# Design review of a minibinder against EngB

The binder covers a surface of the probable GTP-binding protein EngB, from bacteria, where the target's N-terminal segment, a short loop leading into a strand, and the C-terminal helix and tail come together. The patch is largely nonpolar, with charged residues alongside. All structures and outcomes here are computed predictions rather than measurements, and real binding may differ.

Target sequence: MPAFVIPSAEFVLSAPNVALAPKRALSEIAFAGRSNVGKSSLINSLLNRKQLALTSRTPGKTQLLNYFLIGDGLCYFVDLPGYGYARASGSTLREWGRSIEEYLQRSSRLMLVVLILDIRRGLTPLDEQMIDALSFYRRMWLAILTKTDKLTTQARNESLNSLSGLLVSRGARAVLPYSAQNHFGRDAVWENLLETLRPNR

Starting binder, 86 residues: MSLEEELLELVENPRDREKVREFFRKNPKLIEELFDKARTGRLTREEYRRLISLFREFFRSLFKGDEEKVDEGMTYVAIYVYSQAR

Predicted starting complex, target first:
Amino acid sequence: MPAFVIPSAEFVLSAPNVALAPKRALSEIAFAGRSNVGKSSLINSLLNRKQLALTSRTPGKTQLLNYFLIGDGLCYFVDLPGYGYARASGSTLREWGRSIEEYLQRSSRLMLVVLILDIRRGLTPLDEQMIDALSFYRRMWLAILTKTDKLTTQARNESLNSLSGLLVSRGARAVLPYSAQNHFGRDAVWENLLETLRPNR
Amino acid sequence: MSLEEELLELVENPRDREKVREFFRKNPKLIEELFDKARTGRLTREEYRRLISLFREFFRSLFKGDEEKVDEGMTYVAIYVYSQAR
């Protein structure tokens, strides 16, 4: 087996907005998803790390963009704040902060948004609003359906087929199954990420 | 497209383009060996770091004072290497 499969990764900084992004200008791949969907576990799985990306448990406080340098200059991973925190009683349907909206609108280096969904729950109204935002700001995106290890192979394939049709009709470039527990799907995700990063002149 | 061809698209100045060609001509066995290892999945992390260091030194010499161009060149190299792995 190859000794060089997963790019190295290091935390660079947390930024409240795009103006404070790292000075080194690299292509960016952003990760989006509801709070508690398993976004941090997926990022750590992709990078073969244990606690590089951390789960926030502070409801509605700081909306920080977390930048990670990948492969000593391949790209940044940008871990967006989770959306849809349940503690809000105000009944607003969009519960993500200005940092996510500003990032989607203003980041000049954003190449791809990876939208993380729990395969068992499908799309929630907030996920649909995120998809609408991605379309509005003309951002390329793909979906990762996580927690596939919780389903039988037959149920996984049926849910994957059903959700893929829906997500592709909403603009997803690809829909990929994943399990952070056993790293199922990791190679396919990396193939898609590298394809996106390839210079296209 | 080879990495040399991609890097020549980054550089417009004829003297700098010749430096790119000379770099690849001067290091043919090392570069060929490392990229062959990348294509066949045999490139170690230490070998990757050596490859990156070689190109970084070259780009800093080539683009003196323009760290944005150095970073751009390094991105092309990183994408090329990781795109070769299987």
């Amino acid at each position: 087996m190859p000794a060089f499969v997963i790019p190295s990764a290091e935390f660079v900084l947390s930024a409240p907005n795009v103006a404070l992004a790292p000075k080194r200008a690299l292509s960016e791949i952003a990760f989006a998803g509801r709070s508690n969907v398993g976004k941090s576990s997926l990022i750590n799985s992709l990078l073969n790390r244990k606690q590089l990306a951390l789960t926030s448990r502070t409801p509605g406080k700081t909306q920080l963009l977390n930048y990670f340098l990948i492969g000593d200059g391949l790209c940044y991973f940008v871990d967006l704040p989770g959306y849809g925190y349940a503690r809000a009683s105000g009944s607003t349907l969009r519960e993500w902060g200005r940092s996510i909206e500003e990032y989607l609108q203003r980041s000049s280096r954003l190449m791809l948004v990876v939208l993380i969904l729990d395969i068992r729950r499908g799309l929630t109204p907030l996920d649909e609003q995120m998809i609408d935002a991605l379309s509005f700001y003309r951002r390329m995106w793909l979906a990762i359906l996580t927690k596939t290890d919780k389903l039988t192979t037959q149920a996984r394939n049926e849910s994957l087929n059903s959700l893929s049709g829906l997500l592709v009709s909403r603009g997803a470039r690809a829909v990929l199954p994943y399990s952070a527990q056993n790293h199922f799907g990791r190679d396919a995700v990396w193939e898609n990420l590298l394809e996106t990063l390839r210079p296209n002149r | 497209m080879s990495l040399e061809e991609e890097l020549l698209e980054l550089v417009e100045n004829p003297r700098d383009r010749e430096k790119v060609r000379e770099f690849f001509r001067k290091n043919p066995k090392l570069i060929e060996e490392l990229f062959d290892k990348a294509r066949t999945g045999r490139l170690t992390r230490e070998e990757y770091r050596r490859l990156i260091s070689l190109f970084r030194e070259f780009f800093r010499s080539l683009f003196k004072g323009d760290e944005e161009k150095v970073d751009e060149g390094m991105t092309y190299v990183a994408i090329y290497v990781y795109s070769q792995a299987r």

Each variant makes one change to the best design so far and is compared with that design.

1. R to L at position 86 replaces the binder's terminal arginine, which only grazes target P2. With this change, predicted binding comes out about equal, and the starting design stays. The leucine rests against target F4, but binder Y48 loses F4 and binder Y82 loses target L74, so gain and loss may cancel.

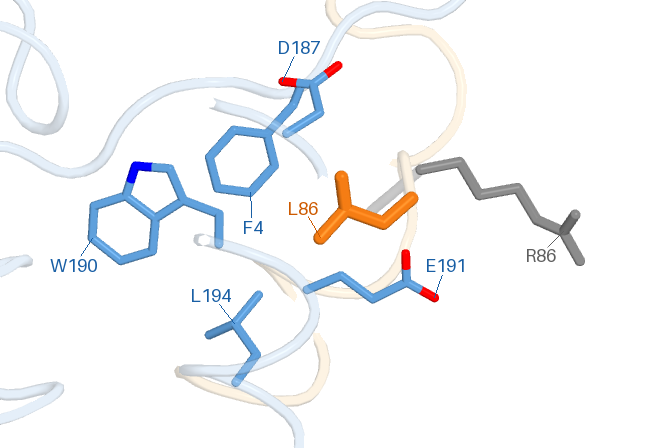
R to L at position 86, with the old side chain in gray, the new one in orange, and target F4, D187, W190, E191 and L194 in blue. Dashes in these pictures mark polar contacts in a single prediction; some don't hold up in repeat predictions, and the text doesn't count them.

2. Y to F at position 48 removes the hydroxyl from a helix 4 residue that lies against target F4 and hydrogen bonds to the backbone of target G71. The change is predicted to make the binder less potent and is dropped. No reliable bound arrangement emerges, which suggests that the hydroxyl helps position the binder.

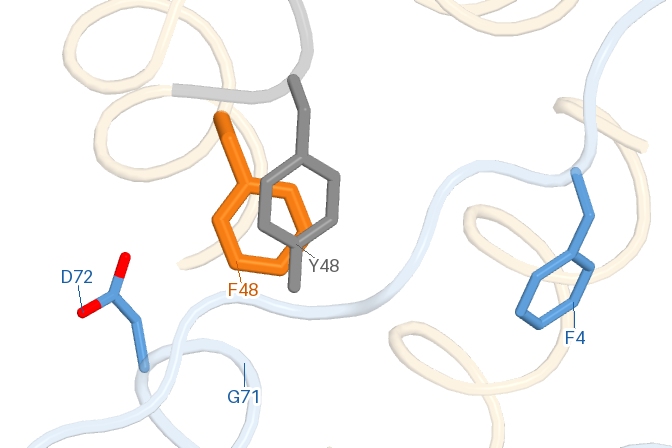
Y to F at position 48, with target F4, G71 and D72.

3. G to F at position 41 adds a ring to a loop residue in faint contact with target P2 and A3. Carrying it, the binder is expected to attach less firmly, so glycine stays. The modelled complex is uncertain; the loop may need glycine's flexibility or lack room for a ring.

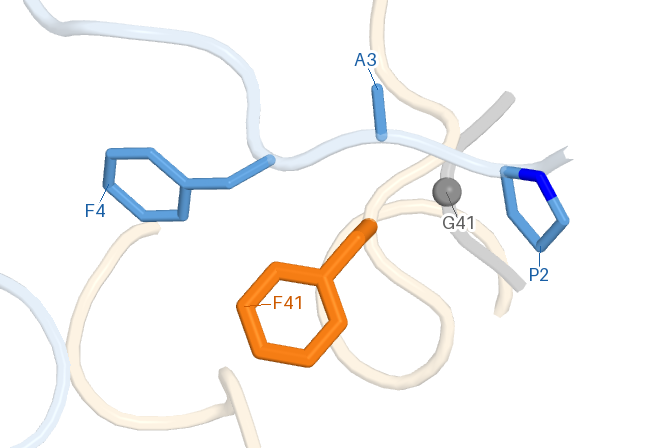
G to F at position 41, with target P2, A3 and F4.

4. I to E at position 79 alters a helix 5 residue nestled among target L74, L197, R198 and P199. With glutamate, computed binding comes out weaker, and the change is discarded. The binder cannot be placed with confidence, probably because burying a charge among mostly nonpolar neighbours is costly.

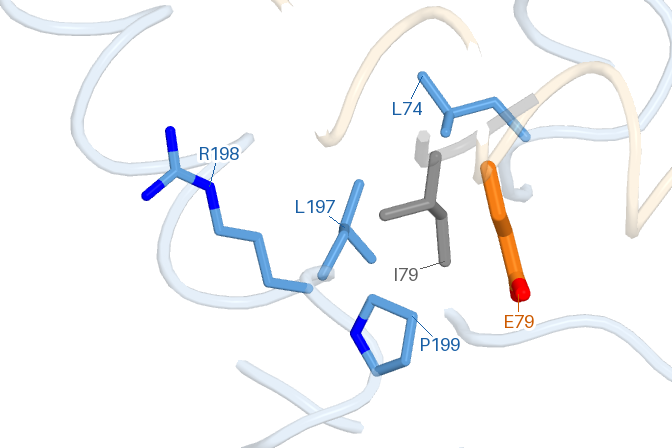
I to E at position 79, with target L74, L197, R198 and P199.

5. Y to F at position 82 takes the hydroxyl off a helix 5 ring touching target F4, P7, G71, L74 and L194. The change leaves predicted potency about the same and is not adopted. Phenylalanine keeps these contacts except F4, so the ring seems to matter more than the hydroxyl.

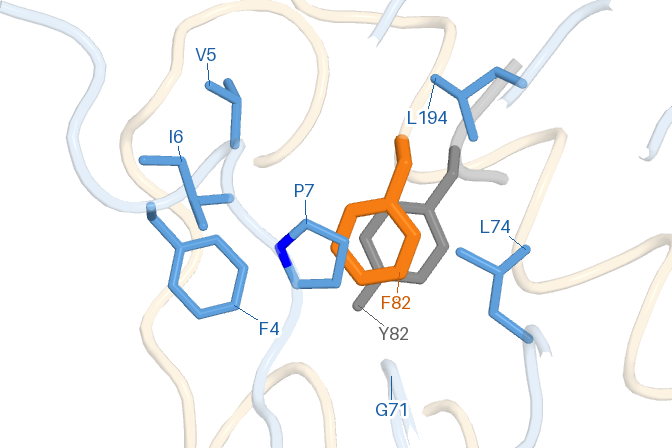
Y to F at position 82, with target residues including F4, P7, G71, L74 and L194.

6. D to N at position 71 neutralizes a helix 5 residue that lies against target R24 and forms a salt bridge with it. The binder is expected to hold less firmly, so aspartate stays. No dependable complex is predicted. Since the two side chains are similar in size, the lost charge is the likely cause.

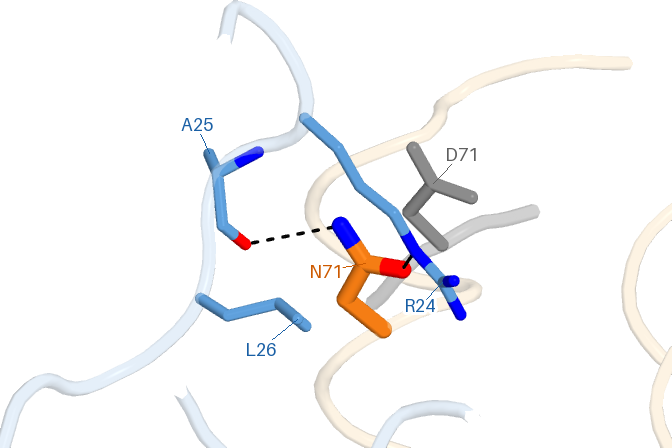
D to N at position 71, with target R24, A25 and L26.

7. E to R at position 72 reverses a helix 5 charge that has no lasting contact with the target. Modelled binding comes out about equal, and glutamate is retained. Arginine finds no steady partner either, which probably explains the tolerance.

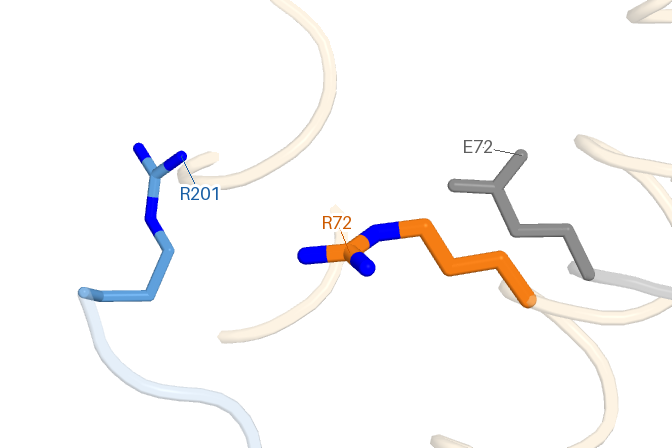
E to R at position 72, with target R201.

8. Y to E at position 82 puts an acid in place of the ring lying against target F4, P7, G71, L74 and L194. The change is predicted to render the binder less potent and is set aside. Its placement becomes uncertain, plausibly because glutamate cannot cover this nonpolar patch as a ring does.

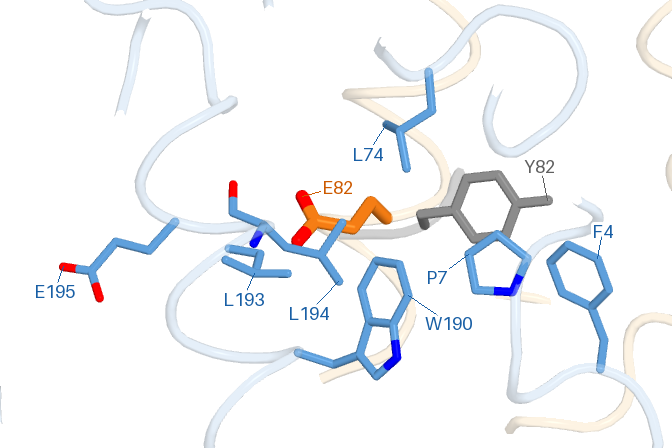
Y to E at position 82, laid onto the earlier design's pose, with target residues including F4, P7, L74 and L194.

9. A to L at position 78 enlarges a helix 5 side chain touching target L74. Carrying leucine, the binder is expected to attach more firmly, and this becomes the best design so far. Leucine reaches target G73 as well as L74, and binder D71 gains contact with target L26. Better filling of this space appears to outweigh the losses: binder T75 gives up its hydrogen bond to the target G73 backbone, and binder Y82 loses target F4 and G71.

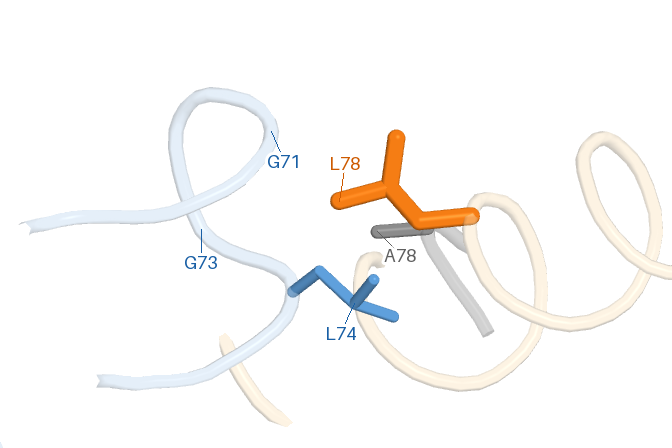
A to L at position 78, with target G71, G73 and L74.

10. Y to F at position 48 is now made in the L78 design, where the tyrosine only brushes target G71. Predicted binding comes out far weaker, and tyrosine stays. The binder again has no reliable placement. The tyrosine's faint contact does not explain so large a loss.

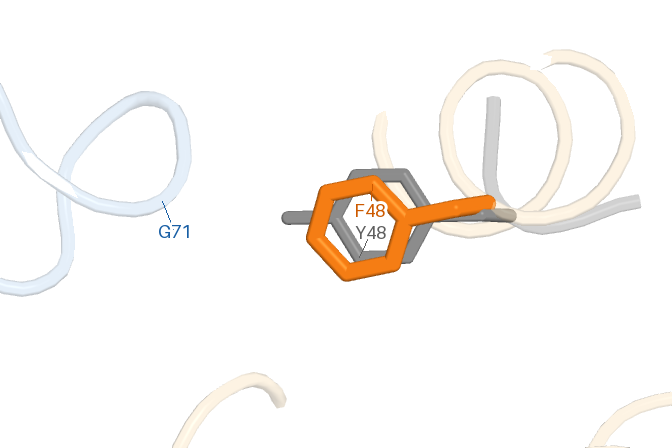
Y to F at position 48, with target G71.

11. E to K at position 68 reverses the charge of a helix 5 residue that scarcely meets target A25. The change lowers predicted potency and is not kept. Lysine makes no persistent contact with the target, so the contacts leave this result unexplained.

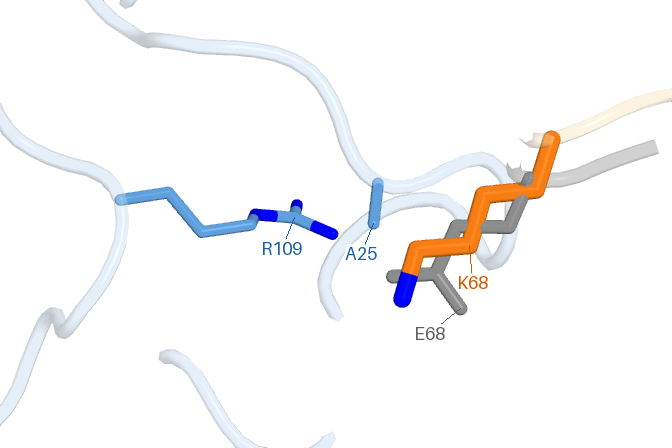
E to K at position 68, with target A25 and R109.

12. R to L at position 86 is now made in the L78 design, where the arginine forms a salt bridge with target D187 and lies against target E191. The binder is expected to attach more firmly, and the best design so far now carries L78 and L86. The new leucine meets target F4, D187, W190 and E191, while binder Y82 regains F4. Covering the target's aromatic rings seems worth more than the salt bridge. This change was neutral in variant 1, so its benefit appears to depend on binder L78.

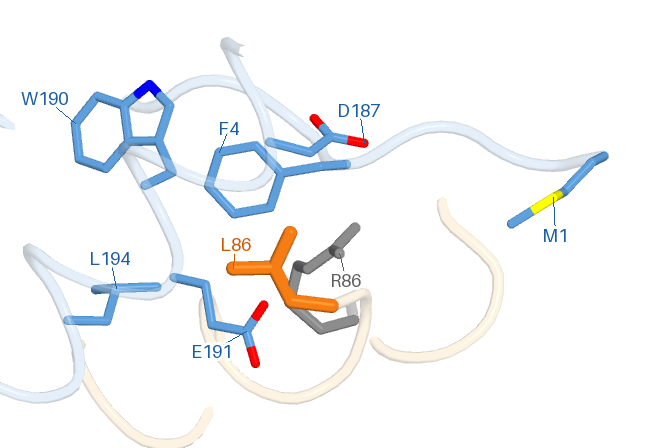
R to L at position 86, with target M1, F4, D187, W190, E191 and L194.

13. K to R at position 69 exchanges basic residues at a helix 5 site with no stable target contact. Computed binding comes out about equal, and lysine remains. Arginine also stays unengaged, consistent with a position outside the interface.

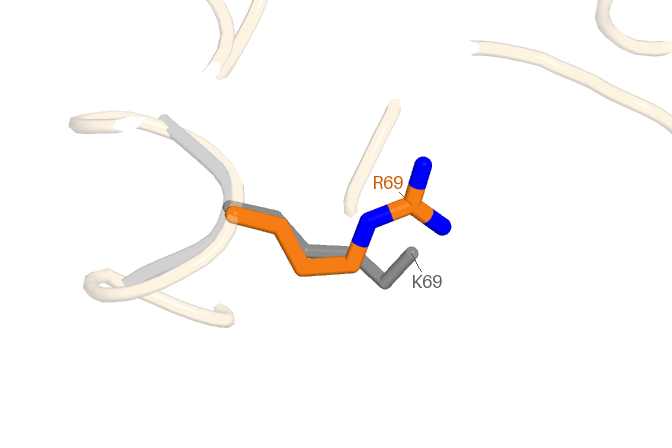
K to R at position 69, with no target residue near enough to be drawn.

14. Y to H at position 82 replaces the ring that now touches target F4, P7 and L194. The change is predicted to make the binder less potent, so tyrosine stays. Histidine keeps P7 and L194, loses F4, and touches target V5, hydrogen bonding to its backbone. Binder R56 gains a hydrogen bond to the target D72 backbone, but binder Y48 loses its bond to target G71. A smaller, more polar ring probably suits this patch less well, and the lost bond may add to the cost.

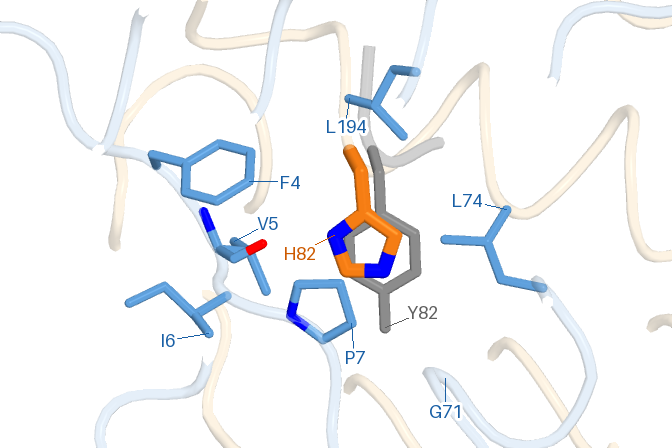
Y to H at position 82, with target residues including F4, V5, P7 and L194.

15. I to V at position 79 shortens a side chain now resting on target L74, L197 and R198. With valine, the binder is expected to attach far more firmly, and V79 joins L78 and L86 in the best design so far. Valine keeps target L197 and R198, while target L74 now meets binder Y82 instead. Binder R39 also gains a backbone-to-backbone hydrogen bond with target A3. A smaller residue that stays nonpolar, unlike the earlier glutamate, may let the binder settle more snugly.

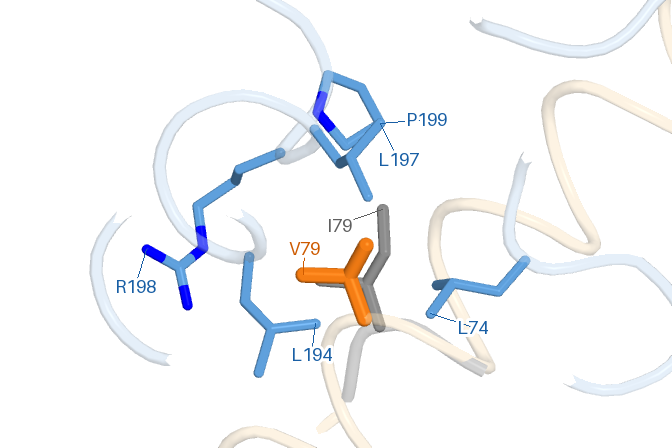
I to V at position 79, with target L74, L194, L197, R198 and P199.

16. Y to F at position 48 is now made in the V79 design, where the tyrosine touches target G71 and hydrogen bonds to its backbone. Predicted binding comes out far weaker, and the change is dropped. Phenylalanine holds no steady contact, and the bond between binder R39 and target A3 disappears. The hydroxyl probably anchors this part of the binder, in keeping with both earlier losses at this position.

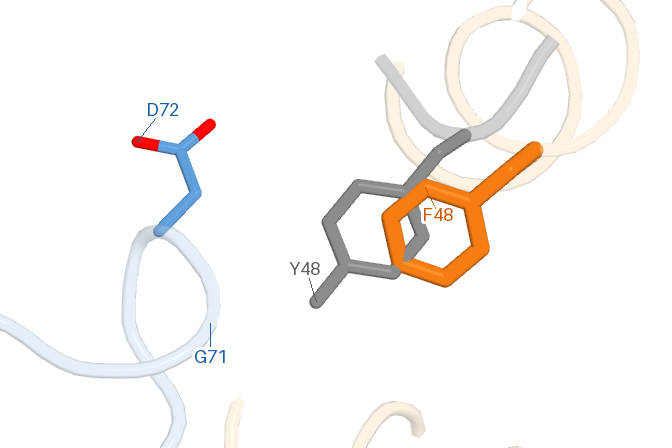
Y to F at position 48, with target G71 and D72.

The best design overall is variant 15, which combines A to L at position 78, I to V at position 79 and R to L at position 86. Its predicted binding is far stronger than that of the starting design, and its interface is modelled with confidence.

Final binder: MSLEEELLELVENPRDREKVREFFRKNPKLIEELFDKARTGRLTREEYRRLISLFREFFRSLFKGDEEKVDEGMTYVLVYVYSQAL

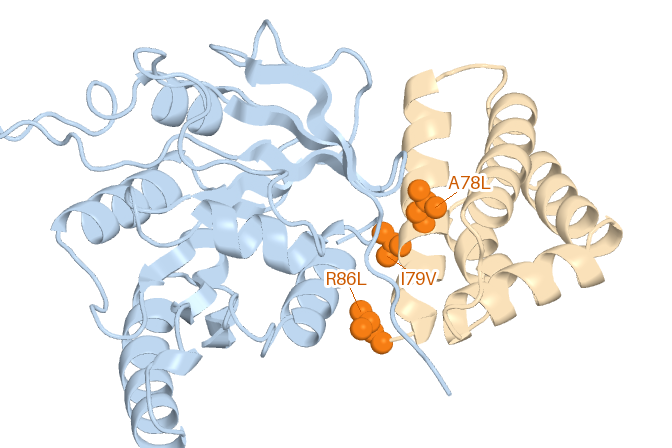
The whole final complex, with the target in pale blue, the binder in pale orange, and the side chains that differ from the start as orange spheres.

For this target, the predictions favor a closely fitted nonpolar face along the binder's helix 5 and C terminus. They favor leucine at 78 against target G73 and L74, valine at 79 against target L197 and R198, and a large aromatic ring at 82 among target F4, P7, L74 and L194. Once binder L78 is present, they also favor leucine at 86 over target F4 and W190.

Around that face, they favor specific polar anchors: tyrosine at 48 bonding to the target G71 backbone, and aspartate at 71 pairing with target R24. The best design also bonds its R39 backbone to target A3. Binder positions 69 and 72 tolerate arginine without gain. The changes to avoid, on these predictions, are glutamate at 79 or 82, histidine at 82, phenylalanine in place of glycine at 41, lysine at 68, loss of the charge at 71 and, most consistently, loss of the hydroxyl at 48.